# Side-chain substitutions in a minibinder against a STAS/SEC14 domain-containing protein

A tryptophan on one helix of the target, a STAS/SEC14 domain-containing protein, reaches both helices of the minibinder studied here, meeting nonpolar side chains and forming a hydrogen bond with an aspartate.

Target sequence: MTITQSDRSTGDILGFVVSGDVTKADYEVLTPAVEAAVEEHGEVKLMLDLTDFRWEKVGAWGADLRFGHEFHEKVARMAIVGHKKWEEGLAHLASPFYAREAAYFEDEDAAWAWLRS

Starting binder: HYIRRLKKRIKQLKTIIRMDKILLRNIKNVFRFLKRLIREAKAAGEEAPDELADYIETEASYKAYYKFTQQHLKDAKEELVEVKAALEEAEN

Predicted structure:
């Protein structure tokens, strides 16, 4: 289990903490939570804390692509929190496949502030 | 029923194809970014084996993801041809 929902999630802004290797089963946590929020709010914003993230397992790639295909118009902003240089590339990868707009932060509070703005 | 389902699938496949093409382009941009990081680490003359190894492993992972996405795009294009043909048959 490598994805958990942040207790800072509120309203249309959902936060997730990702640790280790992401598997297909982790999308069983992520996708229903995002679906419910989209159903309630129409459009959502996501914070992904990748500080302890390693990589995504091959078995998860089908679910990953389906997530992007399904939600790309429903995710207005995605904030990526990390500390590794290559993780900045994830923000560039994400827009517009996973979100309309994506940004990288080393400071989690700045990420939350950006999603609320 | 059947015709409505086929039309819905065609719309889905067109979106999948468009988004997969975008993802492939974005992965290429990440390749350029990673190649720059690798060059800069080597040119700095340091042996930072953890950072350099991390960049190389990450690049390899993105290459595999790119190939997976390429195959996914190819499969979607083939399915689109099949579904369009099925719709034409159903409407005649």

That tryptophan is Trp86, and the site also includes the target's Trp55, Trp61, Leu65, His69, Leu93 and Phe97. All structures, and all judgments of stronger, weaker or unchanged binding, are computed rather than measured. Each variant is made from and compared with the reference, the best design so far.

## 1. D20S+F68H

D20S+F68H brings a steep decline in predicted affinity from the starting reference. There, Asp20 on the binder's first helix hydrogen-bonds to target His69, and Phe68 on the second lies against target Trp61, Gly62 and Leu65. The variant cannot be placed reliably on the target, so its contacts are unknown. A shortened hydrogen-bonding side chain and a more polar ring could each do harm.

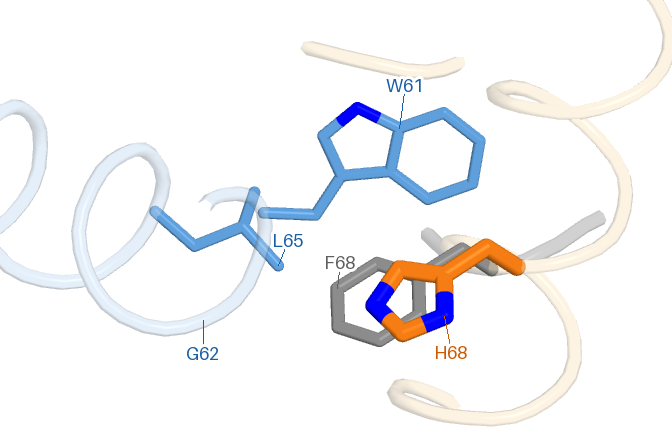
F68H beside target Trp61, Gly62 and Leu65, with the old side chain gray, the new one orange and target residues blue. Each close-up shows one of several predicted models, with close polar atoms joined by dashes; the description keeps to bonds found in a majority of the models.

## 2. S61R

With S61R, binding is expected to increase. This second-helix position rests against Trp55, in a target loop, both before and after. Arginine's longer side chain may cover the indole ring more fully than serine can. The variant becomes the reference.

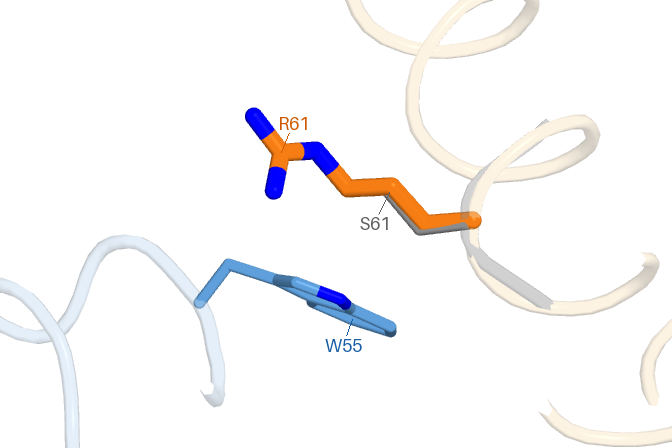
S61R beside target Trp55.

## 3. N26W

If N26W is made, predicted binding is far poorer. Asn26, on the binder's first helix, hydrogen-bonds to the backbone of target Leu93 and Ser95. Tryptophan touches target Leu93 and Pro96 but gives up those bonds, and binder Leu23 and Tyr62 lose contact with Leu93. The bulky ring probably unsettles a close polar fit, and a new salt bridge from binder Asp54 to target Lys84 does not compensate. Asn26 stays.

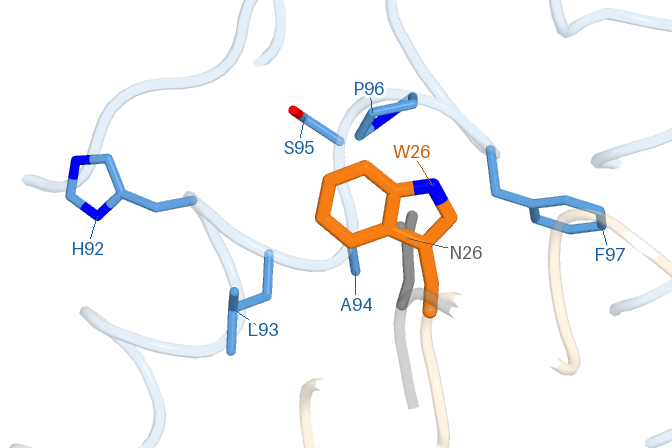
N26W beside the target stretch from His92 to Phe97.

## 4. H72Y

The computed verdict on H72Y is that it stabilizes binding. Binder His72, on the second helix, touches target Leu65. Tyrosine keeps that contact and also reaches target His69, which binder Met19 no longer meets. The longer aromatic side chain seems better able to span neighboring turns of the target helix. Tyr72 is carried forward.

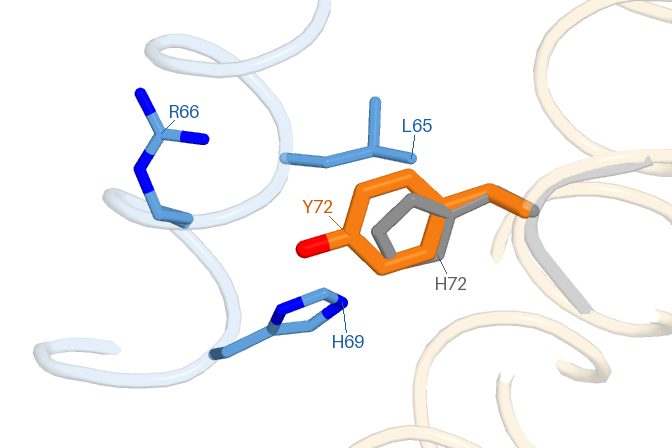
H72Y beside target Leu65, Arg66 and His69.

## 5. V30F+Y65F

In terms of modelled binding, V30F+Y65F improves on the reference. On the first helix, Val30 meets only target Leu93, whereas phenylalanine extends over Gly89 and Leu90 too. Glycine has no side chain, which can leave room for a ring to lie against a helix.

On the second helix, Phe65 retains tyrosine's packing against target Trp61 and Leu65 but loses its hydrogen bonds to Asp64 and Tyr98. Binder Thr69 also comes into contact with Leu65. Broader nonpolar packing plausibly explains the gain, though neither substitution can be credited alone. Both enter the reference.

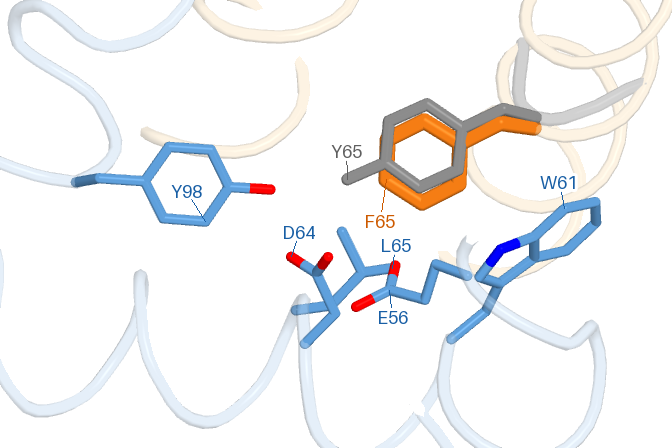
Y65F beside target Trp61, Asp64, Leu65 and Tyr98.

## 6. R18K+F65E

Predicted affinity falls sharply with R18K+F65E. Arg18, on the first helix, only grazes the target's His72, and lysine makes no lasting contact. Binder Glu65 still meets target Trp61, but both it and Thr69 lose Leu65. The likelier cause is the carboxylate replacing a ring on a nonpolar patch near target Asp64, although it is not tested alone. Neither substitution is kept.

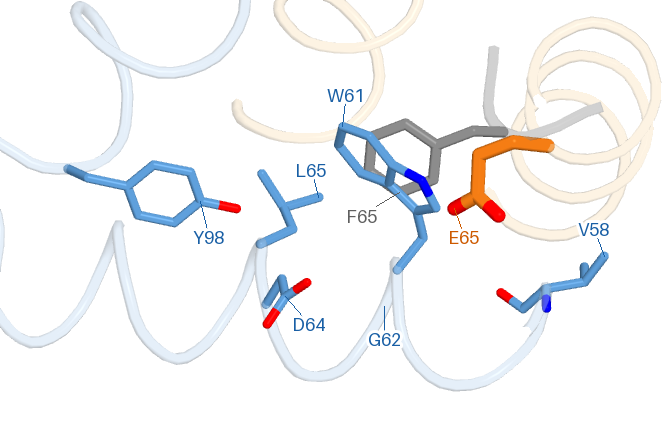
F65E beside target Trp61, Asp64, Leu65 and Tyr98.

## 7. R61N

Once R61N is introduced, binding is expected to stay level with the reference. Asparagine lies against target Trp55 as arginine does. This suggests that the earlier gain over serine needs neither a positive charge nor arginine's full length, and that a flat amide can also serve against the ring. Arg61 remains.

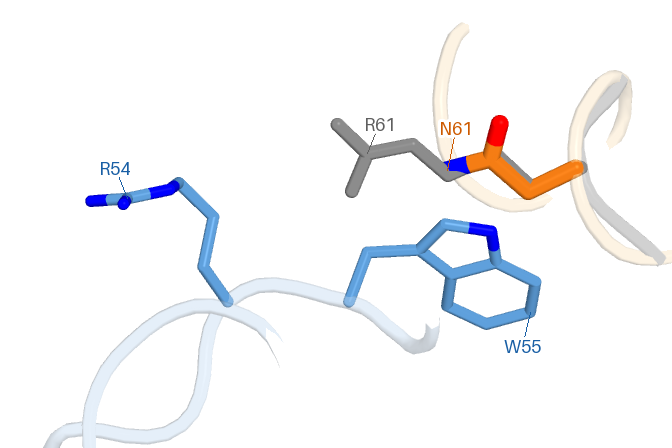
R61N beside target Arg54 and Trp55.

## 8. L34M

If L34M is made, predicted binding is comparable. Leu34, on the first helix, just brushes target Trp86, while methionine settles against it. The cost of ordering a flexible side chain may offset the added contact. The reference keeps Leu34.

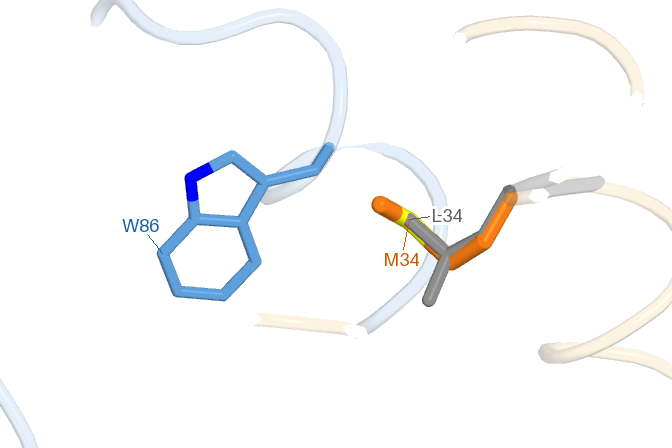
L34M beside target Trp86.

## 9. D20E+F30G

D20E+F30G is computed to destabilize binding. Binder Glu20 preserves aspartate's hydrogen bond and packing with target His69, but Gly30 loses phenylalanine's hold on target Gly89, Leu90 and Leu93. Glycine also tends to weaken helices, so F30G is the more plausible cause. The pair is discarded.

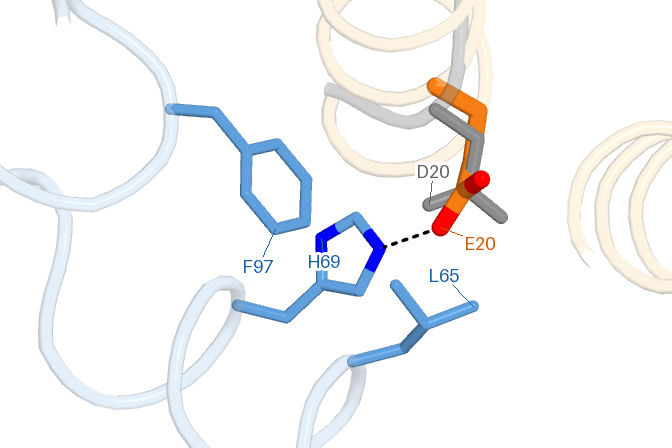
D20E beside target Leu65, His69 and Phe97.

## 10. T69F

For predicted binding, T69F is a large step backward. Threonine and phenylalanine at this second-helix position both touch target Leu65, so the contacts do not explain the drop. One possibility is crowding, since binder Phe65, Phe68 and Tyr72 already gather around that leucine. Thr69 stays.

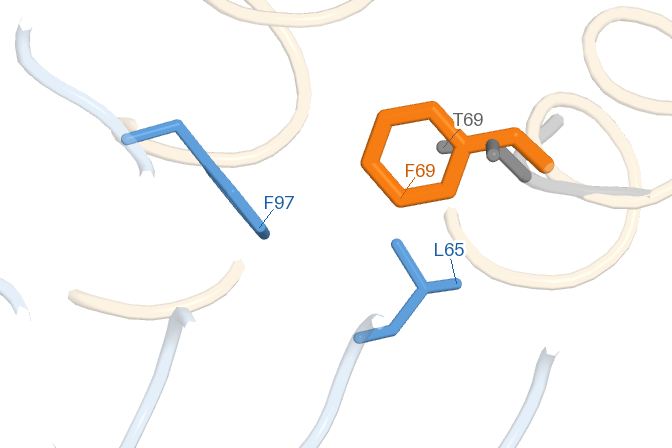
T69F beside target Leu65 and Phe97.

## 11. L23W

L23W shows no real departure from the reference in predicted affinity. Leu23, on the first helix, contacts target Phe97, and tryptophan adds Leu65, Leu93 and Tyr98. However, binder Phe30 loses target Leu90, Thr69 loses Leu65, and Asp54 loses its hydrogen bond to Trp86. The local gain appears to be paid for elsewhere, and Leu23 is retained.

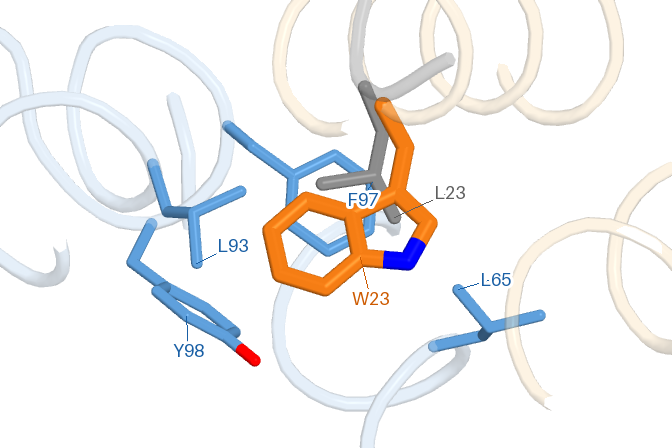
L23W beside target Leu65, Leu93, Phe97 and Tyr98.

## 12. F68V

With F68V, binding is expected to decrease. Binder Phe68 spans target Trp61, Gly62 and Leu65, while valine reaches only Trp61. Nearby, binder Thr69 parts from Leu65 and Tyr72 from His69. Being nonpolar is apparently not enough here without the ring's reach, and Phe68 is kept.

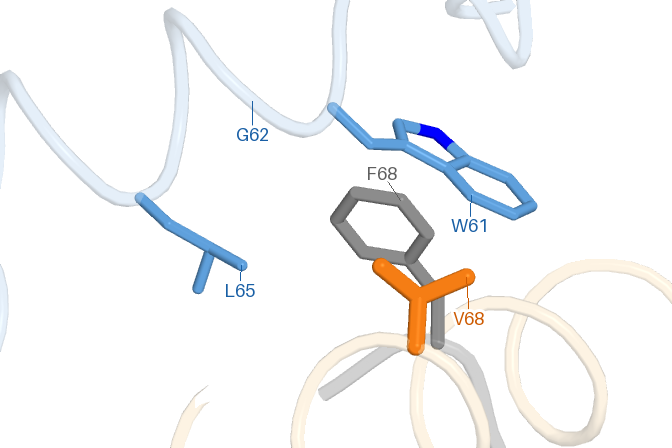
F68V beside target Trp61, Gly62 and Leu65.

## 13. I27K

If I27K is made, modelled binding is poorer. Ile27, on the first helix, has only a glancing contact with target Leu93, and lysine finds no stable partner on the target. So small a contact change explains little, though a charge may be unwelcome beside this nonpolar patch. Ile27 remains.

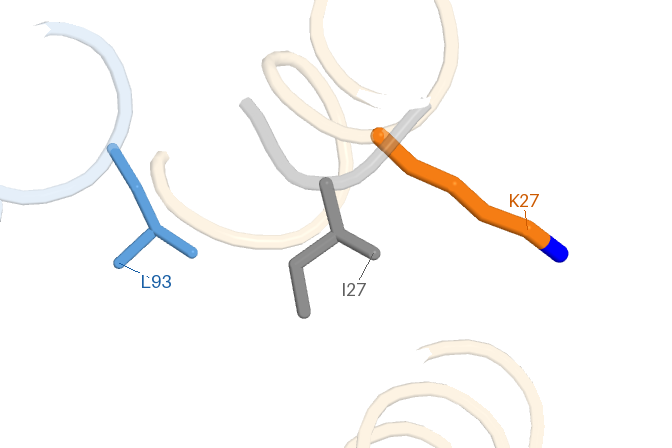
I27K beside target Leu93.

## 14. D20H+I22M

The prediction for D20H+I22M is a less stable complex. Binder His20 touches target Leu65, His69 and Phe97 but lacks aspartate's hydrogen bond to His69. Further along the first helix, Met22 meets target Pro96 as isoleucine does. The missing hydrogen bond is a reasonable suspect, although methionine may contribute. Neither is carried forward.

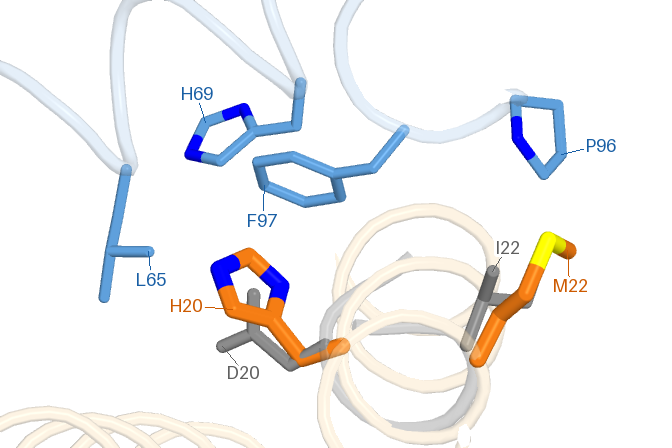
D20H+I22M beside target Leu65, His69, Pro96 and Phe97.

## 15. Y55L

In terms of computed binding, Y55L is neither a gain nor a loss. Tyrosine and leucine both lean on target Trp86 from the second helix, which suggests that this position can supply nonpolar surface without an aromatic ring. The reference keeps Tyr55.

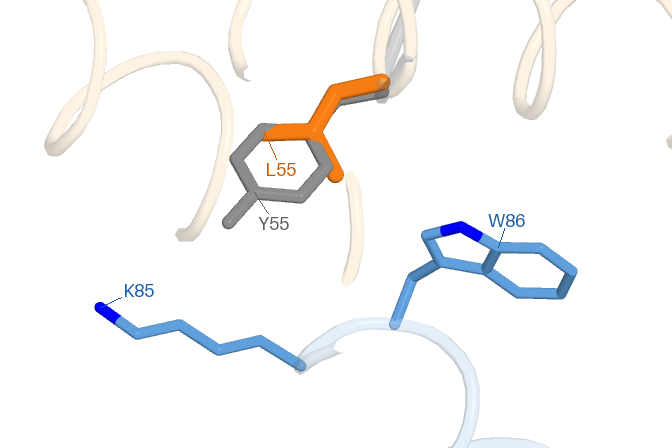
Y55L beside target Lys85 and Trp86.

## 16. A64W+T69F

A64W+T69F produces a large decline in predicted affinity. On the second helix, Trp64 contacts target Trp61, as alanine already does. Binder Phe69 keeps target Leu65 and adds Phe97, while Tyr62 loses target Leu93 and Phe68 loses Gly62. Since T69F alone is predicted to be very damaging, it could account for the result, leaving the effect of A64W unclear. The reference is unchanged.

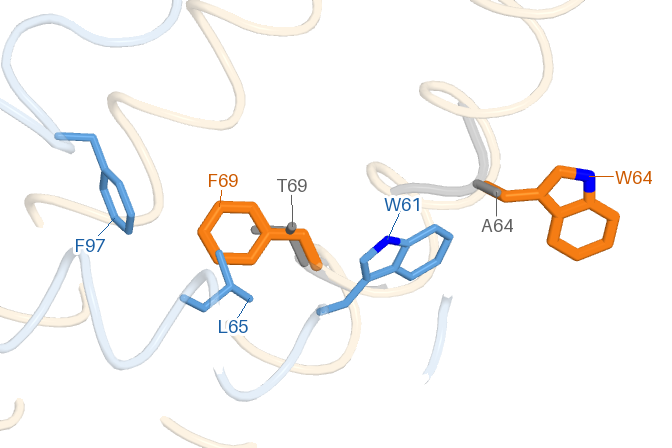
A64W+T69F beside target Trp61, Leu65 and Phe97.

## The resulting design

The best design is variant 5, which carries V30F+S61R+Y65F+H72Y. It is predicted to bind far better than the starting binder, and its interface is modelled with confidence.

Final binder: HYIRRLKKRIKQLKTIIRMDKILLRNIKNFFRFLKRLIREAKAAGEEAPDELADYIETEARYKAFYKFTQQYLKDAKEELVEVKAALEEAEN

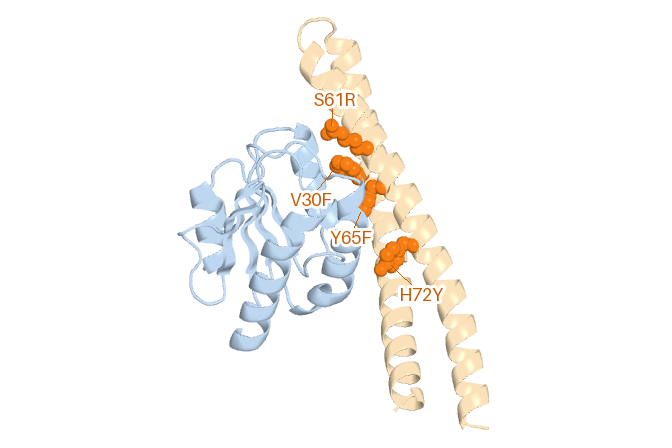
The whole final complex, with the target pale blue, the binder pale orange and the side chains that differ from the start as orange spheres.

## What this target wants from a binder

The predictions favor aromatic side chains spread over the target's helices: binder Phe30 across Gly89, Leu90 and Leu93, Phe65 and Phe68 against Trp61 and Leu65, and Tyr72 bridging Leu65 and His69. The support for Phe30 and Phe65 comes only from paired substitutions. Against target Trp55, binder position 61 does better with arginine than serine, and asparagine serves about equally. Target Trp86 is held by binder Phe33, Leu37, Asp54, Thr58 and either tyrosine or leucine at 55.

They also favor keeping the binder's polar anchors: Asn26 for the target backbone at Leu93 and Ser95 and, less certainly, a carboxylate at 20 for target His69.

On the binder, the predictions argue against bulky rings at 26 and 69, a small side chain at 68 and lysine at 27, and probably against glycine at 30 and glutamate at 65. Added contacts alone do not ensure better predicted binding, so check what a larger side chain displaces as well as what it touches.